# Side-chain substitutions in a minibinder for an Arsenophonus protein

The target was the spore coat protein U domain-containing protein from Arsenophonus.

Target sequence: MIVEFLVIWRRWNFQLLTIAYLLTTGFSANATTCNLMNKLTKRPLLMEVTQPYSADNPMAGVLYKMVFSADGKYDYHILNNGKQYHGKYRYRLVEPNIGVINAQEEFEGQATHYTITLLCGNEHSGVYFYQQSKGIGGQRVNIGRYYIDK

Starting binder sequence: MSLKREFFNLMMEAVEVFRAIEKSKDGKEKKRLEKRYNELNQEMFKVMRKFEDNGEVADLEAVLNDVLAE

Folding the sequences together gives this model.
Amino acid sequence: MIVEFLVIWRRWNFQLLTIAYLLTTGFSANATTCNLMNKLTKRPLLMEVTQPYSADNPMAGVLYKMVFSADGKYDYHILNNGKQYHGKYRYRLVEPNIGVINAQEEFEGQATHYTITLLCGNEHSGVYFYQQSKGIGGQRVNIGRYYIDK
Amino acid sequence: MSLKREFFNLMMEAVEVFRAIEKSKDGKEKKRLEKRYNELNQEMFKVMRKFEDNGEVADLEAVLNDVLAE
Repeated sequence: MIVEFLVIWRRWNFQLLTIAYLLTTGFSANATTCNLMNKLTKRPLLMEVTQPYSADNPMAGVLYKMVFSADGKYDYHILNNGKQYHGKYRYRLVEPNIGVINAQEEFEGQATHYTITLLCGNEHSGVYFYQQSKGIGGQRVNIGRYYIDK
Repeated sequence: MSLKREFFNLMMEAVEVFRAIEKSKDGKEKKRLEKRYNELNQEMFKVMRKFEDNGEVADLEAVLNDVLAE
């Protein structure tokens, strides 16, 4: 019965159930029941760019700290080398556990636009999704880990 | 399926694979997941190129607005 159901399931029922469960499971990872803050001010984020290194992830292994100000400006510095950068941001929660930072800066002489989506895993840390829409290297994506510093 | 939904689905799967890589204690399983992660990144590049070709706004804030509003 169960084995026969799995075999029949692969073409039609599996696709529908799997897509629904993947979408729900993607949000069901929310079953860890964490909430992101409504504002990033006074909440420095420690950001880790994950390994491995590639041409598409030249920042692999970089650790940086982002600080957000109430006037819509942010600063970050790369802990590995001490270089500092700044720009403008917007932040909002799209779900209690999903927050979006929309950012603009000049990086190495180039106008740079990107988003960082925070997906919490617990009250102090989670995963971020980086998407660059404009800047050095063009469009890029990567995933890393963030920590709320304090 | 719309490009925004496609990108959102790829992003969410990539996040799930990343989380699974972090939890994995088996070197074979971890390498399989890393290969899948790289494949998802390649698919996301293809979708972002389609956005650019169509003149559509491709930033993730716009994607999340449309997909999560459904």

Every structure and outcome here reflects how a prediction model saw the interface, and none was measured in a laboratory.

## 1. N9L

The first design carried N9L in helix 1 and was predicted to bind more weakly than its parent, the starting binder. N9 had no stable contact with the target, whereas leucine lay against target Q15 and I19. Binder M12 also gained a contact with target L22, and binder M48 with target R140. These added contacts did not explain the decline.

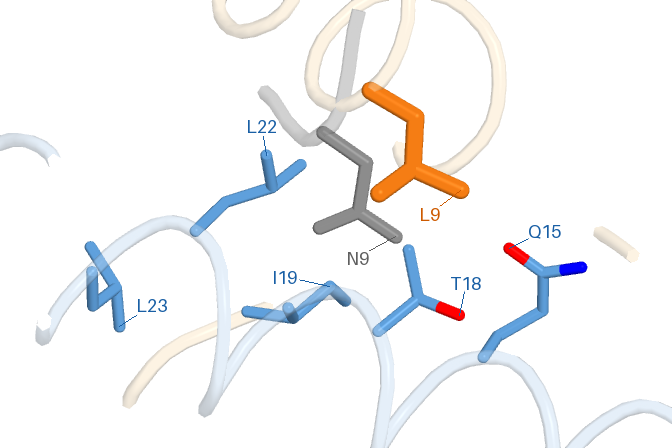
N9L is shown near target Q15, I19 and L22, with the old side chain in gray, the new one in orange and target residues in blue. Here and below, any dashes link polar atoms that lie close in one sampled model; the description keeps to bonds found in a majority of the models.

## 2. V15R

With V15R in helix 1, the design was far inferior by the score. Valine had only grazed target L119, V127, F129 and I143, and the arginine variant could not be placed reliably. Those neighbors are all hydrophobic, so a long, charged side chain probably found neither room nor a polar partner.

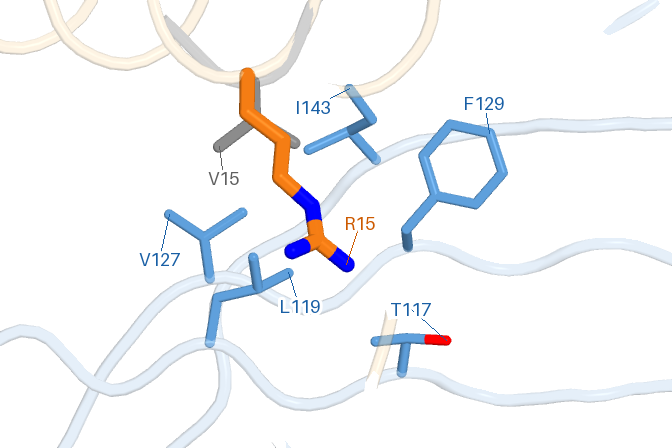
The V15R variant is laid onto the parent's pose beside target L119, V127, F129 and I143.

## 3. M12K

The helix 1 substitution M12K made predicted binding much weaker. Methionine had rested against target L119, and with lysine no dependable complex emerged. Both side chains are long and flexible, which suggests that the difficulty lay in bringing a charge to a nonpolar contact.

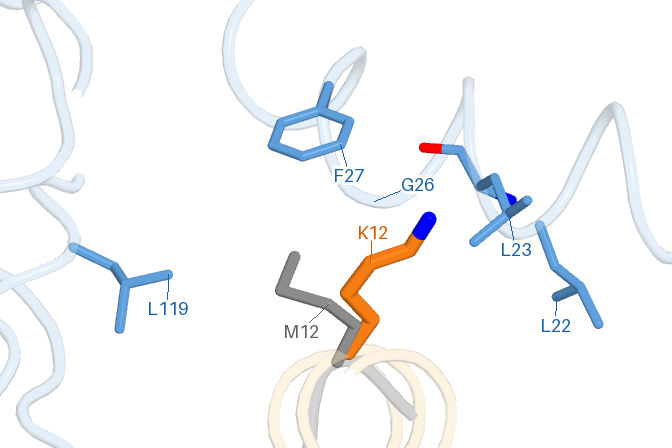
The M12K variant is overlaid on the parent's pose near target L22, F27 and L119.

## 4. M11Y

One position earlier, M11Y also scored far below the parent. M11 had leaned on target F129, while the tyrosine design had no trustworthy placement. Methionine can bend around an aromatic neighbor, and a rigid ring with a hydroxyl may not have fitted the same space.

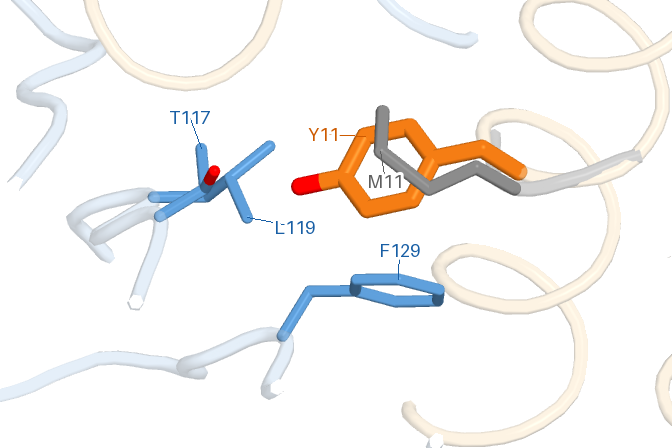
The M11Y variant is laid onto the parent's pose with target T117, L119 and F129.

## 5. E61R

Reversing a charge in helix 3 with E61R gave a design expected to bind more weakly. E61 had formed salt bridges with target R90 and R92, touched V100 and hydrogen-bonded to N102. The variant docked differently, with its arginine against target D149. Repulsion from the target's arginines plausibly disfavored the original arrangement.

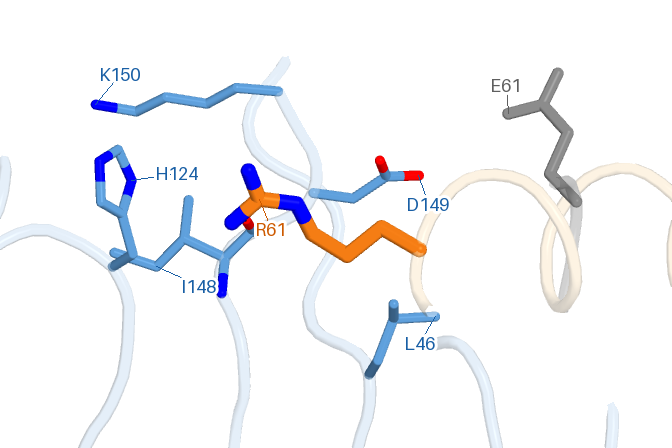
E61R is shown with the parent laid onto the new pose, near target L46, I148 and D149.

## 6. F18E

The F18E design was predicted to bind far more weakly. From helix 1, phenylalanine had covered target T50, V127, I143 and G144; with glutamate, the binder's position became uncertain. The likely cost was twofold, the loss of a broad ring and the arrival of a carboxylate on a mostly nonpolar surface.

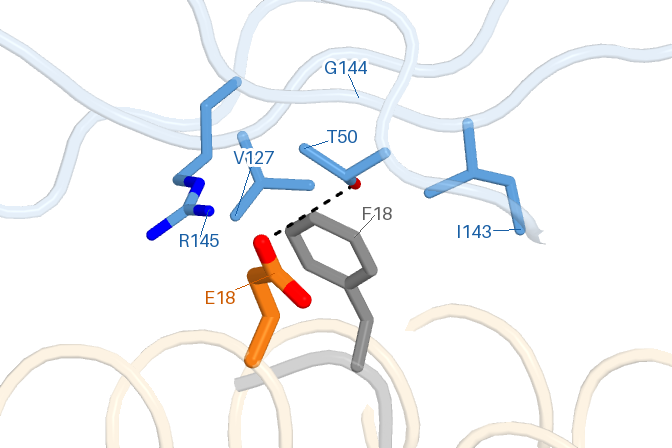
F18E is shown among target T50, V127, I143, G144 and R145.

## 7. A58Y

A58Y, in the loop before helix 3, proved inferior by the score. The alanine backbone had hydrogen-bonded to target Q131, and tyrosine packed against that residue instead. Binder V15 gained contact with target L119, and binder N38 with target Y53. The contacts alone did not show why this exchange was unfavorable, and the starting binder remained the parent.

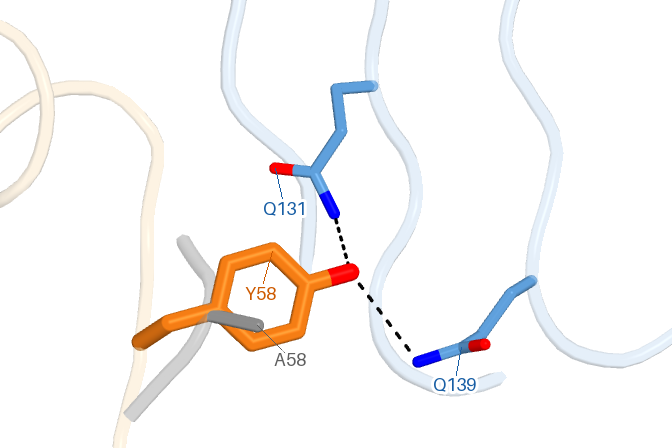
A58Y is shown beside target Q131 and Q139.

## 8. N65I

With N65I in helix 3, the design was predicted to bind far more tightly, and it became the parent. Asparagine had hydrogen-bonded to target R92, whereas isoleucine packed against it. Elsewhere, binder V15 settled onto target L119, and binder E52 lost its hydrogen bond to target Q139.

Arginine has a hydrocarbon stem beneath its charged tip. Covering that stem may have been worth more than a hydrogen bond for which water could compete.

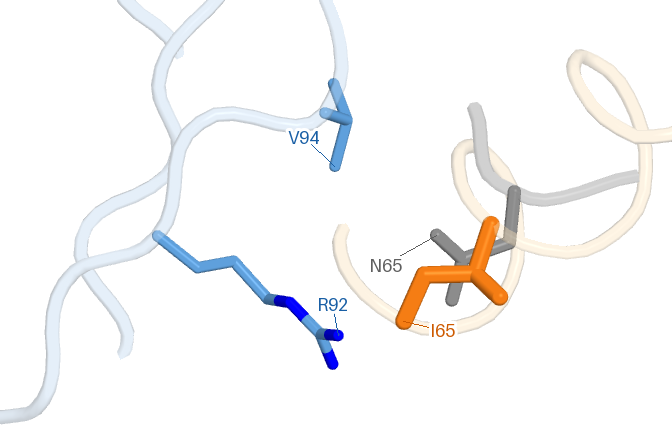
N65I is shown next to target R92 and V94.

## 9. L60K

Adding L60K to the new parent left it far inferior by the score. This helix 3 leucine had contacted target F129 while its backbone hydrogen-bonded to target Q131. No reliable arrangement was found for the variant. Lysine offers the same backbone groups, so its charge beside the aromatic ring was the likelier problem.

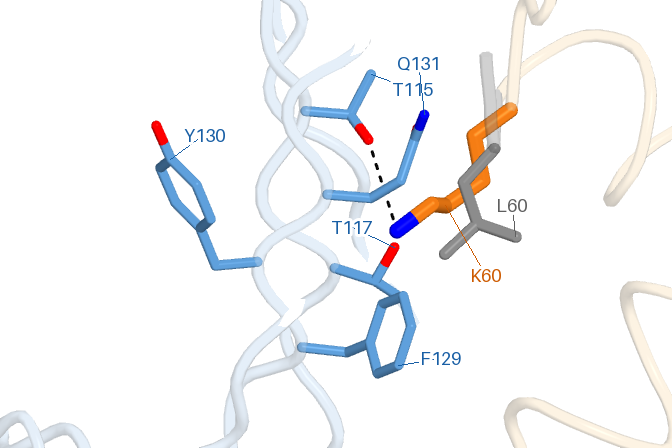
L60K is shown with target T115, T117, F129 and Q131.

## 10. M44I

M44I in helix 2 sharply weakened predicted binding. Methionine had touched target F129; isoleucine touched both F129 and I143, but the binder shifted. Binder F18 left target I143 and G144 for G121, and binder F7 lost target Q131, although binder M11 and V15 gained contacts. Isoleucine branches close to the backbone, and that shape may have pushed the helices out of their earlier fit.

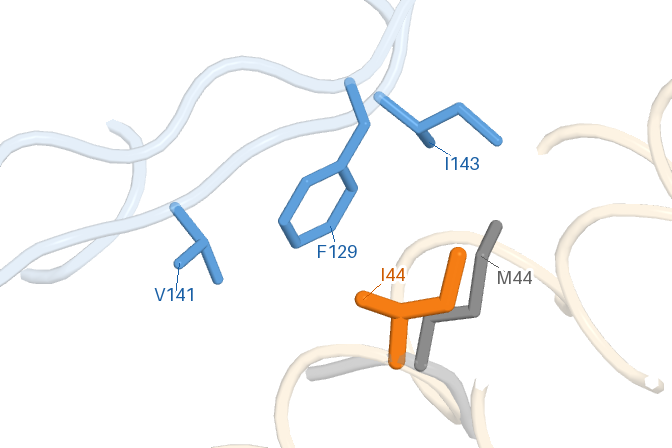
M44I is shown with the parent laid onto the new pose, beside target F129, V141 and I143.

## 11. E61W

The design with E61W was expected to bind much more weakly. The glutamate's salt bridges to target R90 and R92 disappeared, as did its hydrogen bond to N102. The binder adopted another pose, with tryptophan against target P44, L45, L46, K65 and D149. Since arginine had also relocated the binder, E61 probably helped to set its orientation.

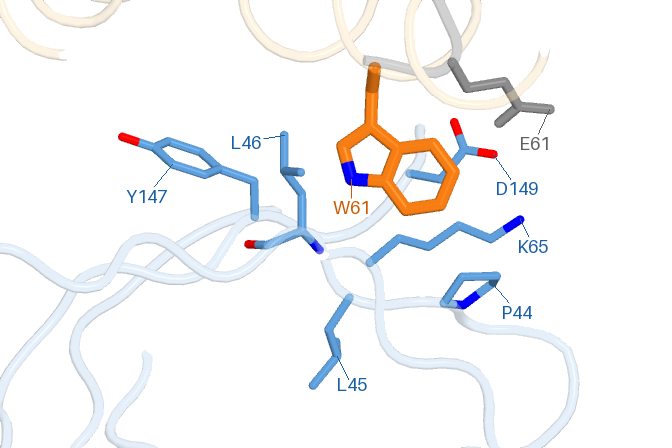
E61W is shown with the parent overlaid on the new pose, among target P44, L45, L46, K65 and D149.

## 12. N9F

By the score, N9F was far inferior to the parent. Where asparagine had lacked a lasting partner, phenylalanine reached target Y21. The binder moved, and its F45 lost contact with target R140. Both hydrophobic replacements at position 9 had engaged the target's N-terminal stretch, which may have competed with a good fit on the strands.

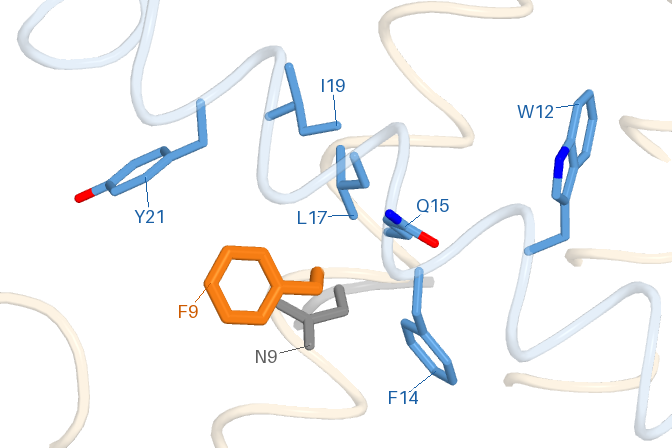
N9F is shown near target F14, Q15, I19 and Y21.

## 13. F45L

F45L in helix 2 was superior by the score and was carried forward with N65I. Phenylalanine had contacted target D56, R140 and V141, while leucine lay against Q139 and R140. Binder M44 gained target V141, and binder D59 lost a hydrogen bond to target N102. The smaller hydrophobic side chain perhaps let the helix sit more comfortably along this stretch.

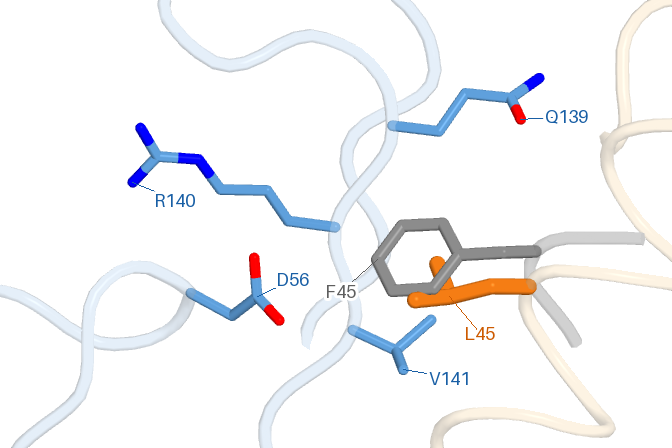
F45L is shown with target D56, Q139, R140 and V141.

## 14. E16H

Predicted binding fell steeply with E16H in helix 1. Glutamate had merely brushed target L22, yet the histidine design could not be positioned with confidence. So faint a contact did not account for so large an effect.

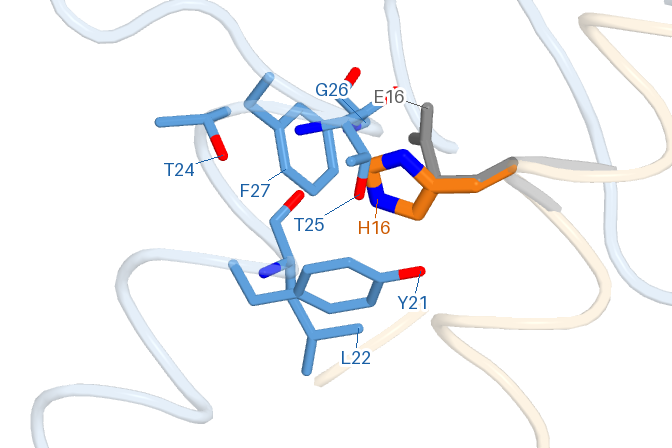
The E16H variant is laid onto the parent's pose near target Y21, L22 and T25.

## 15. E16S

E16S was likewise predicted to bind far more weakly. Serine made no persistent target contact, and the binder shifted: its F7, V15 and F18 lost target F129, L119 and V127, respectively. Glutamate favors helices more than serine or histidine does, so E16 may have mattered through helix stability or through its charge, although the contacts established neither.

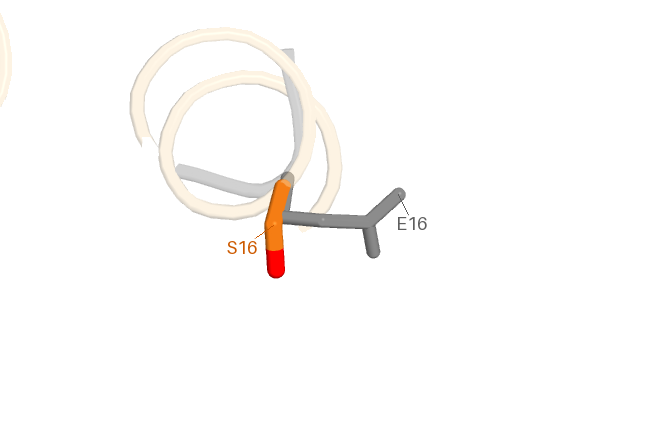
E16S is shown with the parent laid onto the new pose and no target residue close enough to draw.

## 16. A58F

The loop substitution A58F yielded a design predicted to bind more tightly, which became the parent. Packing against target Q131 replaced alanine's backbone hydrogen bond to it. Binder M11 gained target T117, and binder I21 and E34 reached target Y53. Meanwhile, target Q131 lost its contact with binder F7 and its hydrogen bond to binder L60, and binder F18 lost target R145.

Tyrosine had made the same local exchange with the opposite outcome. Its hydroxyl may have been responsible, but it was tested without N65I and F45L, so the comparison did not isolate that group.

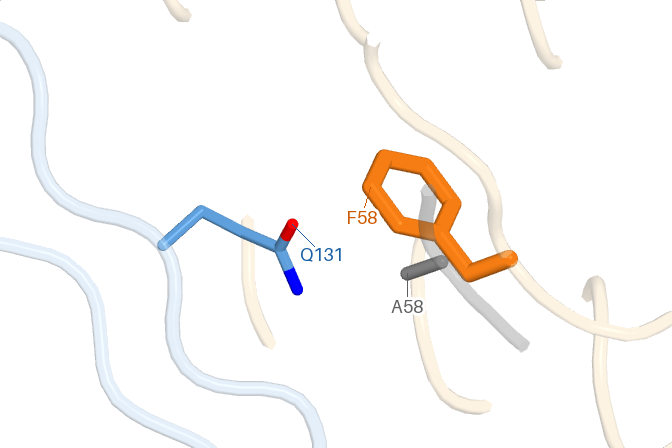
A58F is shown beside target Q131.

## 17. V15L

V15L left the score about level, and the parent was retained. Leucine kept valine's contact with target L119 and added I143. Binder Q42 also gained a hydrogen bond to target D56, and binder L45 reached target V141. This position apparently tolerated a slightly larger hydrophobic residue without benefiting from it.

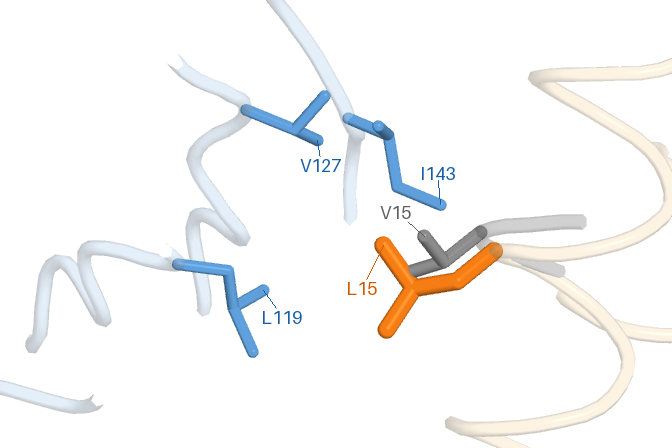
V15L is shown with target L119, V127 and I143.

## What the predictions favored

The best design combined F45L, A58F and N65I, and was predicted to bind far more tightly than the starting binder, with a confidently modelled interface.

Final binder sequence: MSLKREFFNLMMEAVEVFRAIEKSKDGKEKKRLEKRYNELNQEMLKVMRKFEDNGEVFDLEAVLIDVLAE

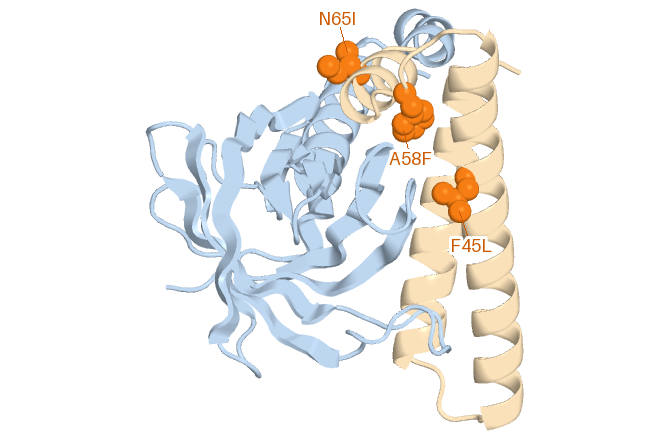
The whole final complex is shown with the target in pale blue, the binder in pale orange and side chains that differ from the start as orange spheres.

The predictions favored a hydrophobic binder face across the target's strands. Binder F7, M11, M44 and L60 gathered around target F129, with flexible methionine preferred over tyrosine at 11 and isoleucine at 44. Valine or leucine at binder position 15 suited target L119, while the rings of binder F18 and Y37 covered target I143.

Around this center, the favored design paired acids with target arginines, binder E61 with R92 and binder E22 with R145, though only E61 was tested. Isoleucine at binder position 65, finally lying against target R92 and V94, brought the largest gain. Leucine at 45 suited target Q139 and R140, and phenylalanine at 58 suited target Q131.

The predictions disfavored the charged residues tried at binder positions 12, 15, 18 and 60, large hydrophobic residues at 9, and the replacements of E16 and E61. Overall, they favored nonpolar side chains that fitted the existing pose over new contacts that came with a displaced binder.